Client: A serine marks this site, in the Asp-Ser motif where acyl carrier proteins typically carry their phosphopantetheine arm. The target is an acyl carrier protein from Lysinibacillus, and the binder is a nanobody, each numbered sequentially along its chain.

Target: MDNNIYEKILNILQEIRPDINFTSSEGLISNEILDSFDVITIISLIMEEFLIKIDVDDITPEYFDSVTNIVTLVQKNINHG

Starting nanobody: QVQLVESGGGLVQAGGSLRLSCVVSGSIFGDYIMGWYRQAPGKQRELVAAIFSDGTTEYVDSVKGRFTISKDNAKKTVYLQMNSLKPEDTADYFCNLLIFPEMVELVWGQGTQVTVSS

Computed backbone of the complex, before any changes:
Amino acid sequence: MDNNIYEKILNILQEIRPDINFTSSEGLISNEILDSFDVITIISLIMEEFLIKIDVDDITPEYFDSVTNIVTLVQKNINHG
Amino acid sequence: QVQLVESGGGLVQAGGSLRLSCVVSGSIFGDYIMGWYRQAPGKQRELVAAIFSDGTTEYVDSVKGRFTISKDNAKKTVYLQMNSLKPEDTADYFCNLLIFPEMVELVWGQGTQVTVSS
């Protein structure tokens, strides 16, 4: 369920960075809100949570720049796994 | 086919040291990131140190200067040397591996418990 995916990703992000309000934030990468350590953690946790593999070509700043884009990344890759 | 096995955890007094090992079985092709994560009860796993295939290392601020991640390619082993341990370092420690072929692959180990007593 799409709302279920959004909620799970939001929960993951809020646990990683409880200091950030992800429901109102844009430019997570382009405004340097998340660092490389955060992105590595996000990749590992979403792959575990959703039991997916991610196309290497999709590991881009654009996909991690908002919660919506991360949801899109996960949705795209659910059918690969 | 890649598997990770951690060892080296245990009980240690504050100020002490432990060296965790993560033995990799199987072959890795392409770029990768090895990470040490820790998880305290009721919390999400936290990445504490990472080593990249090119040898670059990164650390969370709370362990900088105390923990060192390193690798021995001949032994297919990644280490976490933990010095000046504090009670707040108490957690299950997990190694993981992200491999970047066409599809990203993720492997976790089973974990090793580190308990730091005051």

How does the pair fit together?

Consultant: The structures and binding effects here are all computational predictions, with no experimental measurements behind them. The nanobody's framework and CDR loops lie along the target helix running from that serine, Ser36, through Glu48. CDR3 also reaches the target's following loop, around Ile54.

Client: The first round puts I33Y and N96S into the nanobody. What happens?

Consultant: The pair is computed to be strongly unfavorable. In the starting design, Ile33 of CDR1 rests against target Ile40, and Asn96 of CDR3 hydrogen-bonds to target Ser44. The variant has no reliable binding pose. Tyrosine may crowd the helix, or serine may be too short for the bond, but the effects cannot be separated.

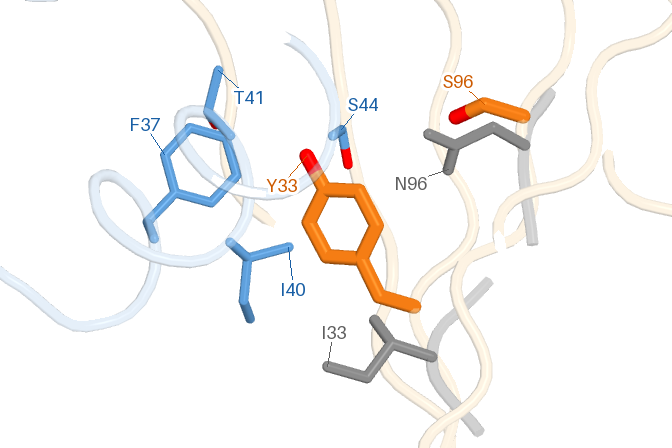
I33Y and N96S near target Phe37, Ile40, Thr41 and Ser44, with old side chains gray, new ones orange and target residues blue. Throughout, dashed lines are the polar contacts of just the one model drawn; only those that persist from model to model count as bonds in the text.

Client: What about F52T, in CDR2?

Consultant: That is computed to be unfavorable. The nanobody's Phe52 lies against target Ile40, and with threonine the complex becomes uncertain. A short, branched side chain may be a poor substitute for a flat ring beside that isoleucine.

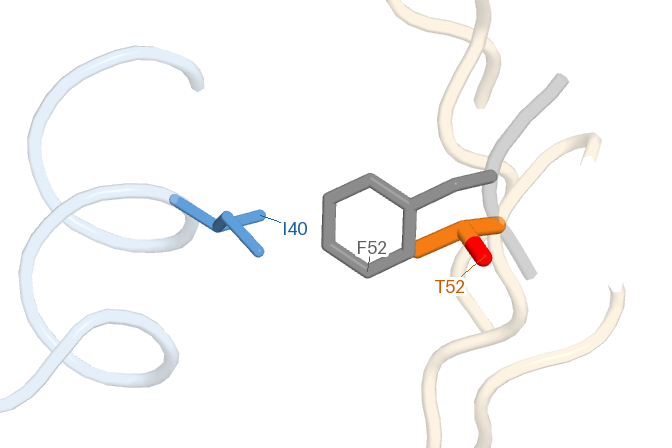
F52T beside target Ile40.

Client: And L106F, in CDR3?

Consultant: It is computed to be highly unfavorable. Leu106 fits against target Ser44, Met47 and Glu48, whereas the phenylalanine variant finds no dependable placement. Both side chains are hydrophobic, so shape is the likelier problem: the rigid ring may not fit along this face of the helix.

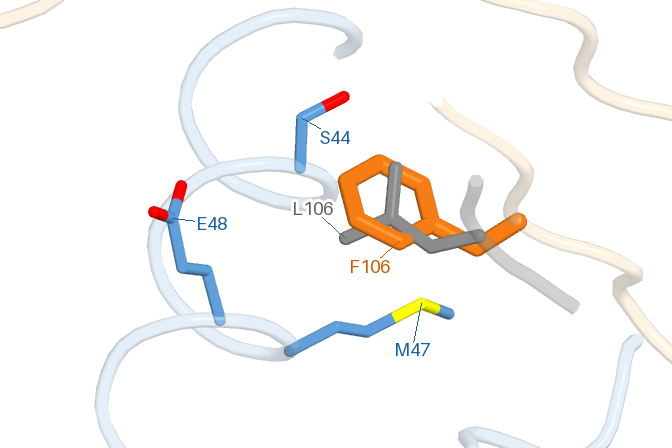
L106F with target Ser44, Met47 and Glu48.

Client: How does V104Q fare?

Consultant: V104Q is computed to be very unfavorable. Val104 of CDR3 nestles among target Met47, Ile54, Val56 and Ile59, and its backbone hydrogen-bonds to that of Ile54. With glutamine, no convincing pose emerges. A longer, polar side chain probably suits this greasy pocket poorly.

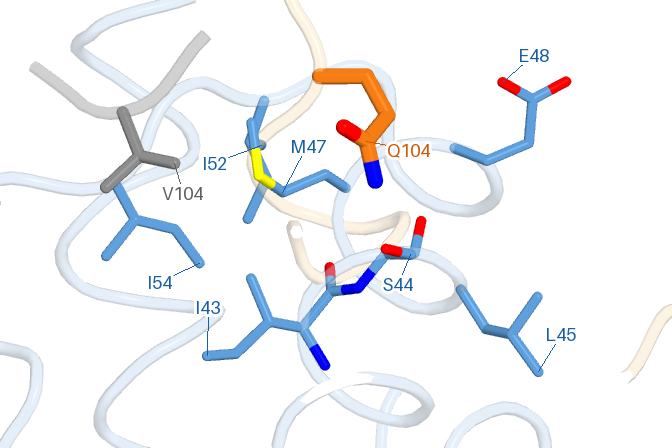
V104Q laid onto the earlier design's pose, near target residues including Met47, Ile52 and Ile54.

Client: Next door, what does M103P do?

Consultant: This mutation is computed to be unfavorable. Met103 spreads over target Lys53, Ile54, Asp55 and His80, while the proline variant cannot be placed with confidence. Proline lacks methionine's reach, and it may also distort the backbone between two nanobody residues that hydrogen-bond to the target.

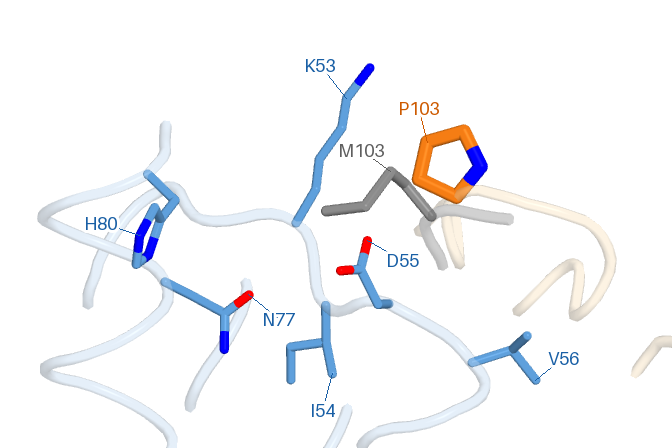
M103P with target Lys53, Ile54, Asp55, Val56, Asn77 and His80.

Client: What comes of A50S, in CDR2?

Consultant: It is computed to be strongly unfavorable. Ala50 only grazes target Phe37, yet serine leaves the binding arrangement unresolved. So light a contact does not explain so large an effect, though a hydroxyl might be unwelcome in these hydrophobic surroundings.

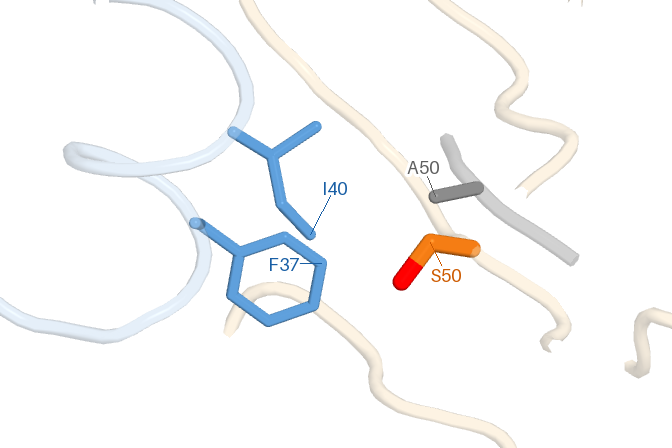
A50S near target Phe37 and Ile40.

Client: Back in CDR3, what about E102D?

Consultant: That one is computed to be neutral, and the starting design remains the running best. Glu102 and Asp102 both form a backbone-to-backbone hydrogen bond with target Val56. The bond does not use the side chain, which probably explains why shortening it while keeping the charge matters little.

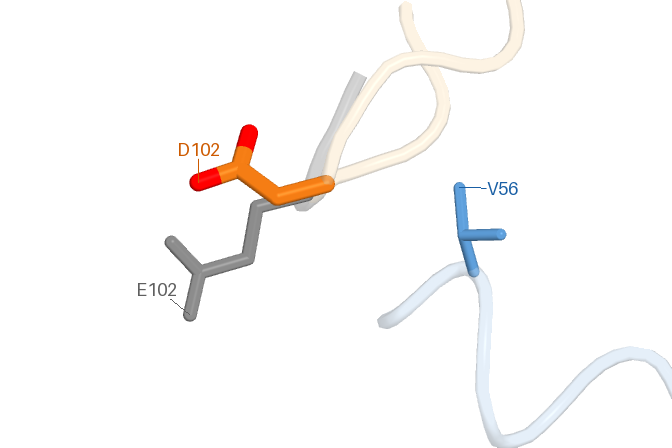
E102D beside target Val56.

Client: The next round combines F29S and F52H. What is the result?

Consultant: Together they are computed to be favorable, and both enter the running best. Position 29 in CDR1 has no stable target contact as either phenylalanine or serine. His52 only brushes target Ile40, where Phe52 sits firmly against it, so the contacts do not explain the gain. Histidine keeps a flat ring, which threonine lacks, but neither mutation can take the credit alone.

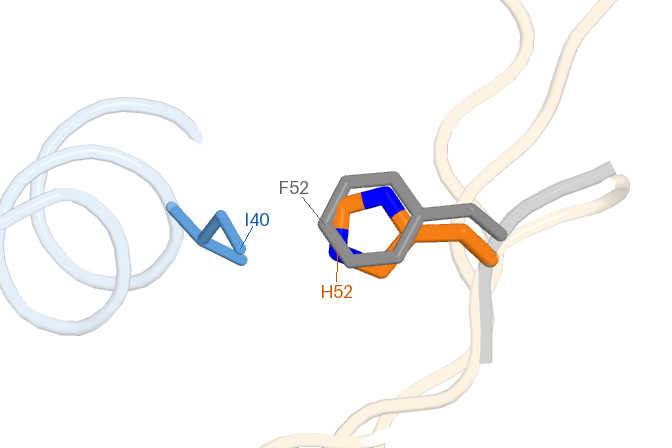
F52H beside target Ile40.

Client: On that new background, how do Y59I and E102W do?

Consultant: The combination is computed to be highly unfavorable. Beforehand, Tyr59 of CDR2 skims target Phe37 and Glu102 makes its backbone bond to target Val56; afterward there is no trustworthy pose. Tryptophan might disturb CDR3, or losing tyrosine might unsettle the nanobody's own packing. Either could be responsible.

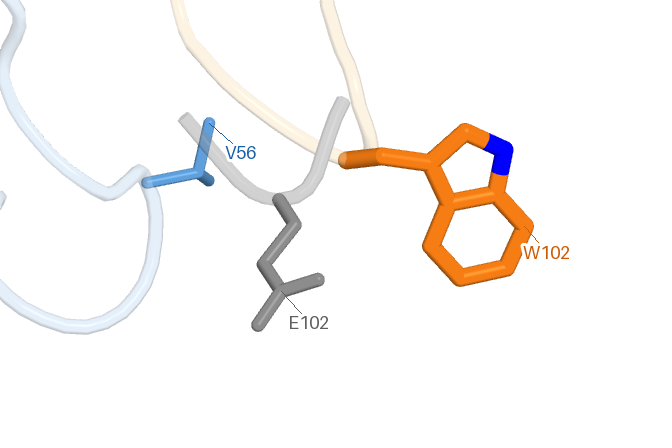
E102W beside target Val56.

Client: And G30A, in CDR1?

Consultant: G30A is computed to be favorable and joins the running best. Neither glycine nor alanine makes lasting contact with the target, so any benefit is presumably indirect. Alanine allows fewer backbone conformations and may steady the loop that carries Ile33.

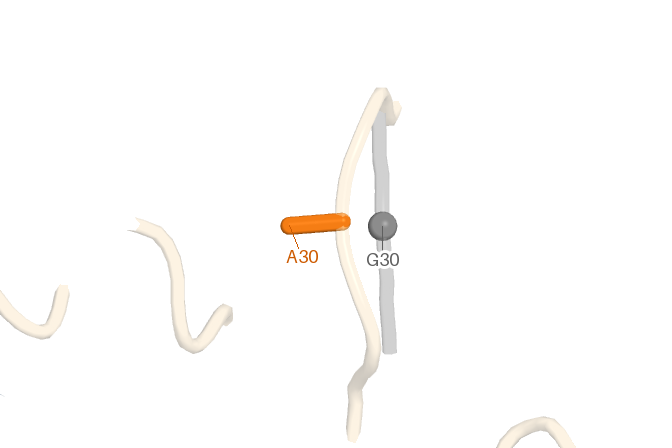
G30A, with no target residue close enough to be drawn.

Client: What happens with I33D and L106Y together?

Consultant: They are computed to be very unfavorable. The nanobody's Ile33 against target Ile40, and its Leu106 against target Ser44, Met47 and Glu48, give way to an uncertain complex. Aspartate brings charge to a hydrophobic contact, and tyrosine brings a ring where phenylalanine already fares badly. Both are plausible causes, and this round cannot divide the blame.

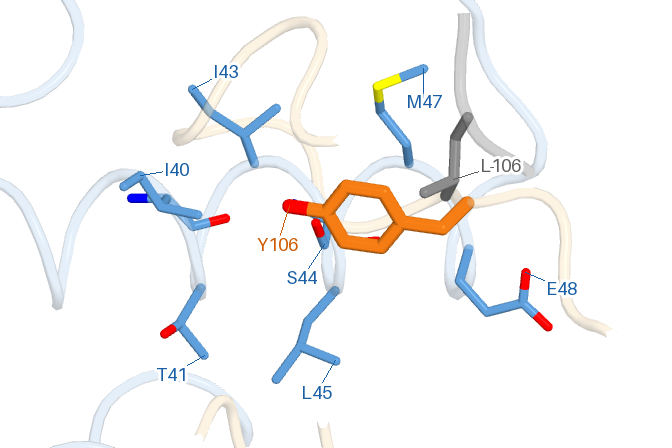
L106Y laid onto the earlier design's pose, near target residues including Ser44, Met47 and Glu48.

Client: How about P101G, in CDR3?

Consultant: It is computed to be favorable, so the running best now carries Gly101 too. Proline and glycine each make only glancing contact with target Val56, which does not account for the improvement. Glycine's freedom may let the loop settle more comfortably into its neighboring backbone hydrogen bonds.

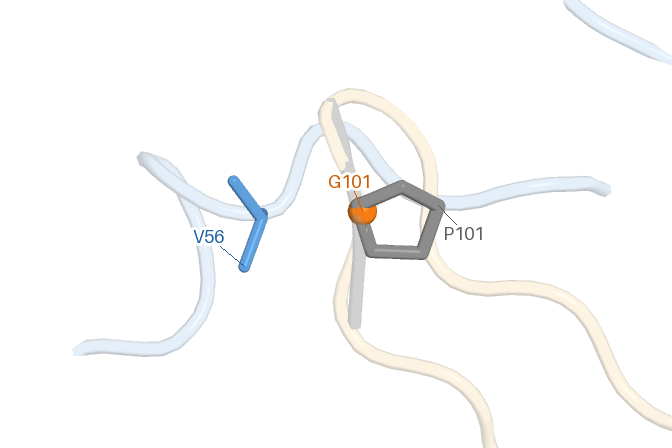
P101G near target Val56.

Client: What do V104E and E105I give?

Consultant: This pair is computed to be strongly unfavorable. Val104 normally fills the target's hydrophobic pocket and Glu105 lightly touches target Met47, but the variant has no credible pose. Burying a carboxylate is costly, which would fit the glutamine result at position 104, although Ile105 may contribute as well.

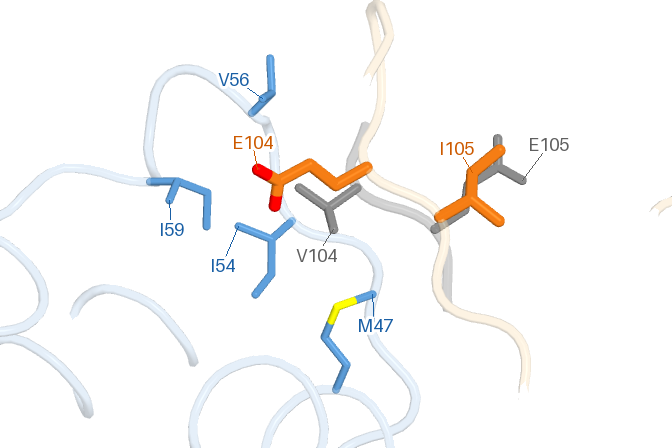
V104E and E105I laid onto the earlier design's pose, with target Met47, Ile54, Val56 and Ile59.

Client: And I33M?

Consultant: That mutation is computed to be highly unfavorable. Methionine still lies against target Ile40, as isoleucine does, so no lost contact explains the drop. My inference is that isoleucine's compact, branched shape matters, either against the target or within the nanobody, and that hydrophobicity alone is insufficient.

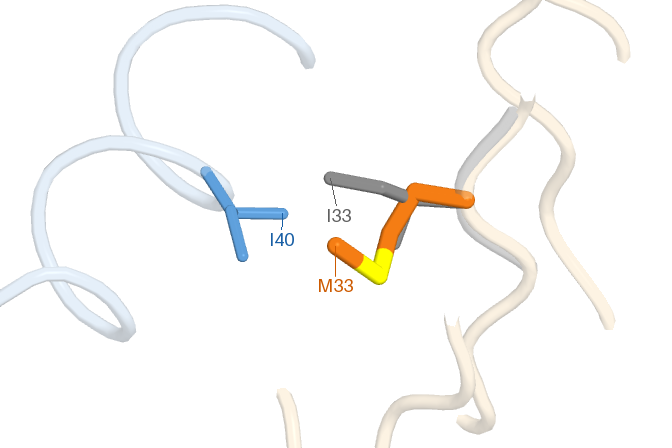
I33M beside target Ile40.

Client: What is the effect of E58T, in CDR2?

Consultant: E58T is computed to be unfavorable. Glu58 hydrogen-bonds to target Ser36 and leans on target Phe37. Threonine keeps the Phe37 contact but loses the hydrogen bond, probably because it is too short to reach the serine.

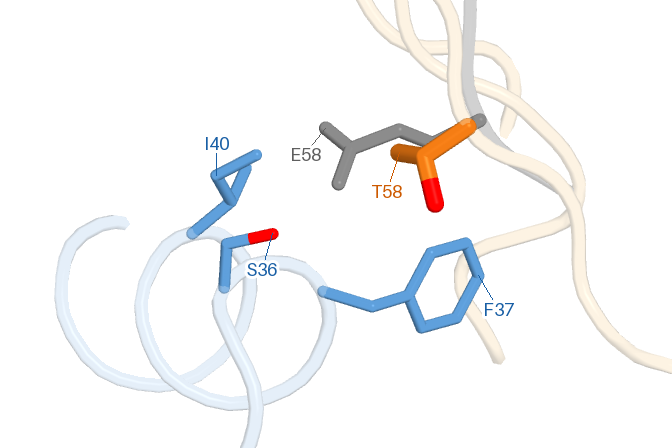
E58T with target Ser36, Phe37 and Ile40.

Client: What about E105L?

Consultant: It is computed to be unfavorable. Glu105 only grazes target Met47, and leucine grazes both Met47 and Lys53 without settling against either. These faint contacts say little about the cause. Leucine may stay largely exposed, while glutamate's charge may be useful near the target's lysine.

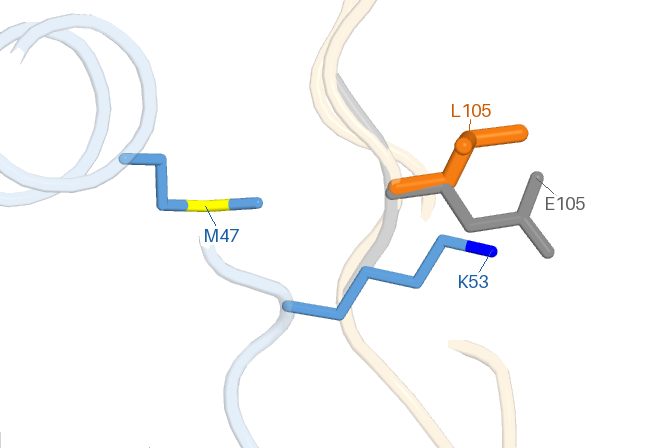
E105L near target Met47 and Lys53.

Client: How does L106K turn out?

Consultant: This one is computed to be very unfavorable. Lysine still lies against target Met47 and Glu48 and adds a salt bridge to Glu48, but it gives up leucine's contact with target Ser44. The charge pair apparently cannot replace a snug hydrophobic fit. Taken with the aromatic variants, this suggests the position needs leucine's particular size and shape.

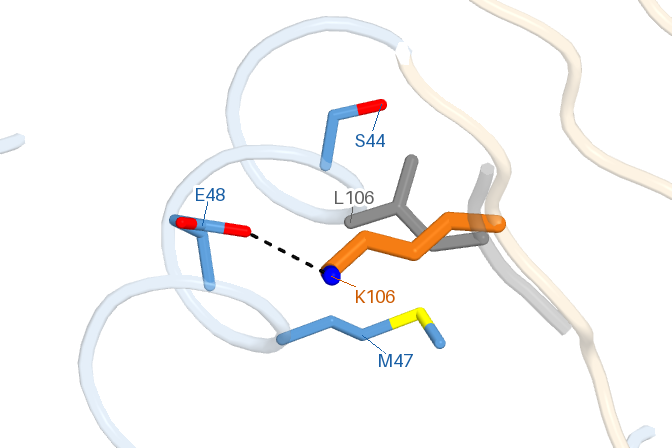
L106K with target Ser44, Met47 and Glu48.

Client: And N96Y with G101F?

Consultant: The two are computed to be strongly unfavorable. Tyr96 trades asparagine's hydrogen bond to target Ser44 for contact with target Ile40, while Phe101, like glycine, hardly meets target Val56. Elsewhere, the nanobody's Leu98 loses target Ile43 and its Leu106 loses target Met47. The added bulk seems to shift CDR3, though which ring is responsible remains open.

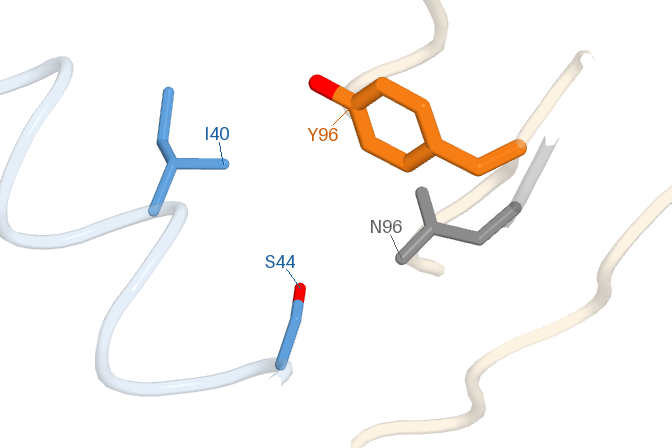
N96Y with target Ile40 and Ser44.

Client: What does I33R do?

Consultant: I33R is computed to be highly unfavorable. Arginine keeps the contact with target Ile40, but sets a long, charged side chain beside a hydrophobic one. As with methionine, touching Ile40 is apparently not enough without isoleucine's shape.

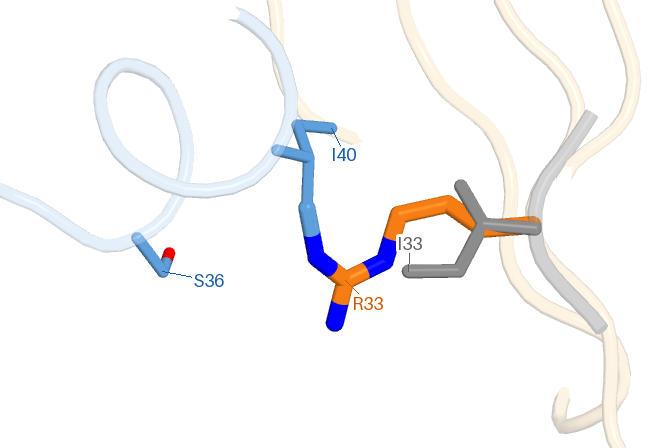
I33R near target Ser36 and Ile40.

Client: Which design is best overall?

Consultant: The one carrying F29S, G30A, F52H and P101G, which is computed to be far more favorable than the start and has a confidently predicted interface.

Final nanobody: QVQLVESGGGLVQAGGSLRLSCVVSGSISADYIMGWYRQAPGKQRELVAAIHSDGTTEYVDSVKGRFTISKDNAKKTVYLQMNSLKPEDTADYFCNLLIFGEMVELVWGQGTQVTVSS

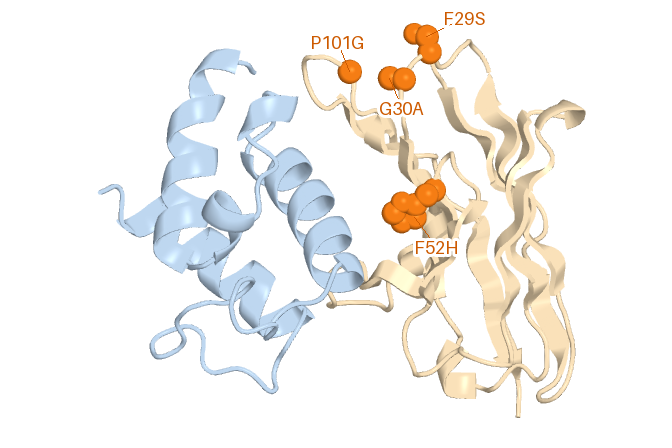
The whole final complex, with the target pale blue, the nanobody pale orange and side chains that differ from the start as orange spheres.

Client: So what does this target want from a binder?

Consultant: The predictions favor hydrophobic side chains closely fitted to the target helix, with a few precise polar partners. The nanobody's Ile33 meets target Ile40, Leu98 meets Ile43, and Leu106 meets Ser44, Met47 and Glu48. From the framework, Leu47 covers target Phe37, Ile40 and Thr41, Val60 adds to the Phe37 contact, and Trp108 rests on Glu48. For hydrogen bonds, the nanobody's Glu58 reaches target Ser36, its Tyr37 and Asn96 share target Ser44, and its Gln44 reaches the backbone of target Ile12. The framework positions go unmutated, so their roles rest on the modelled structure alone.

Around the target's loop, the predictions favor a small hydrophobic Val104 in the pocket of Met47, Ile54, Val56 and Ile59, with Phe100 against target Val56 and a long Met103 across target Lys53 to Asp55 and His80. Nanobody positions 102 and 104 supply backbone hydrogen bonds, and either acidic residue serves at 102.

They disfavor polar or charged side chains at 104, longer ones at 33, rings or lysine at 106, proline at 103, serine at 50, threonine at 52 or 58, and leucine at 105. The predicted gains all come at positions that end up touching the target lightly or not at all, so the favored approach is to preserve the central contacts and adjust the loops around them.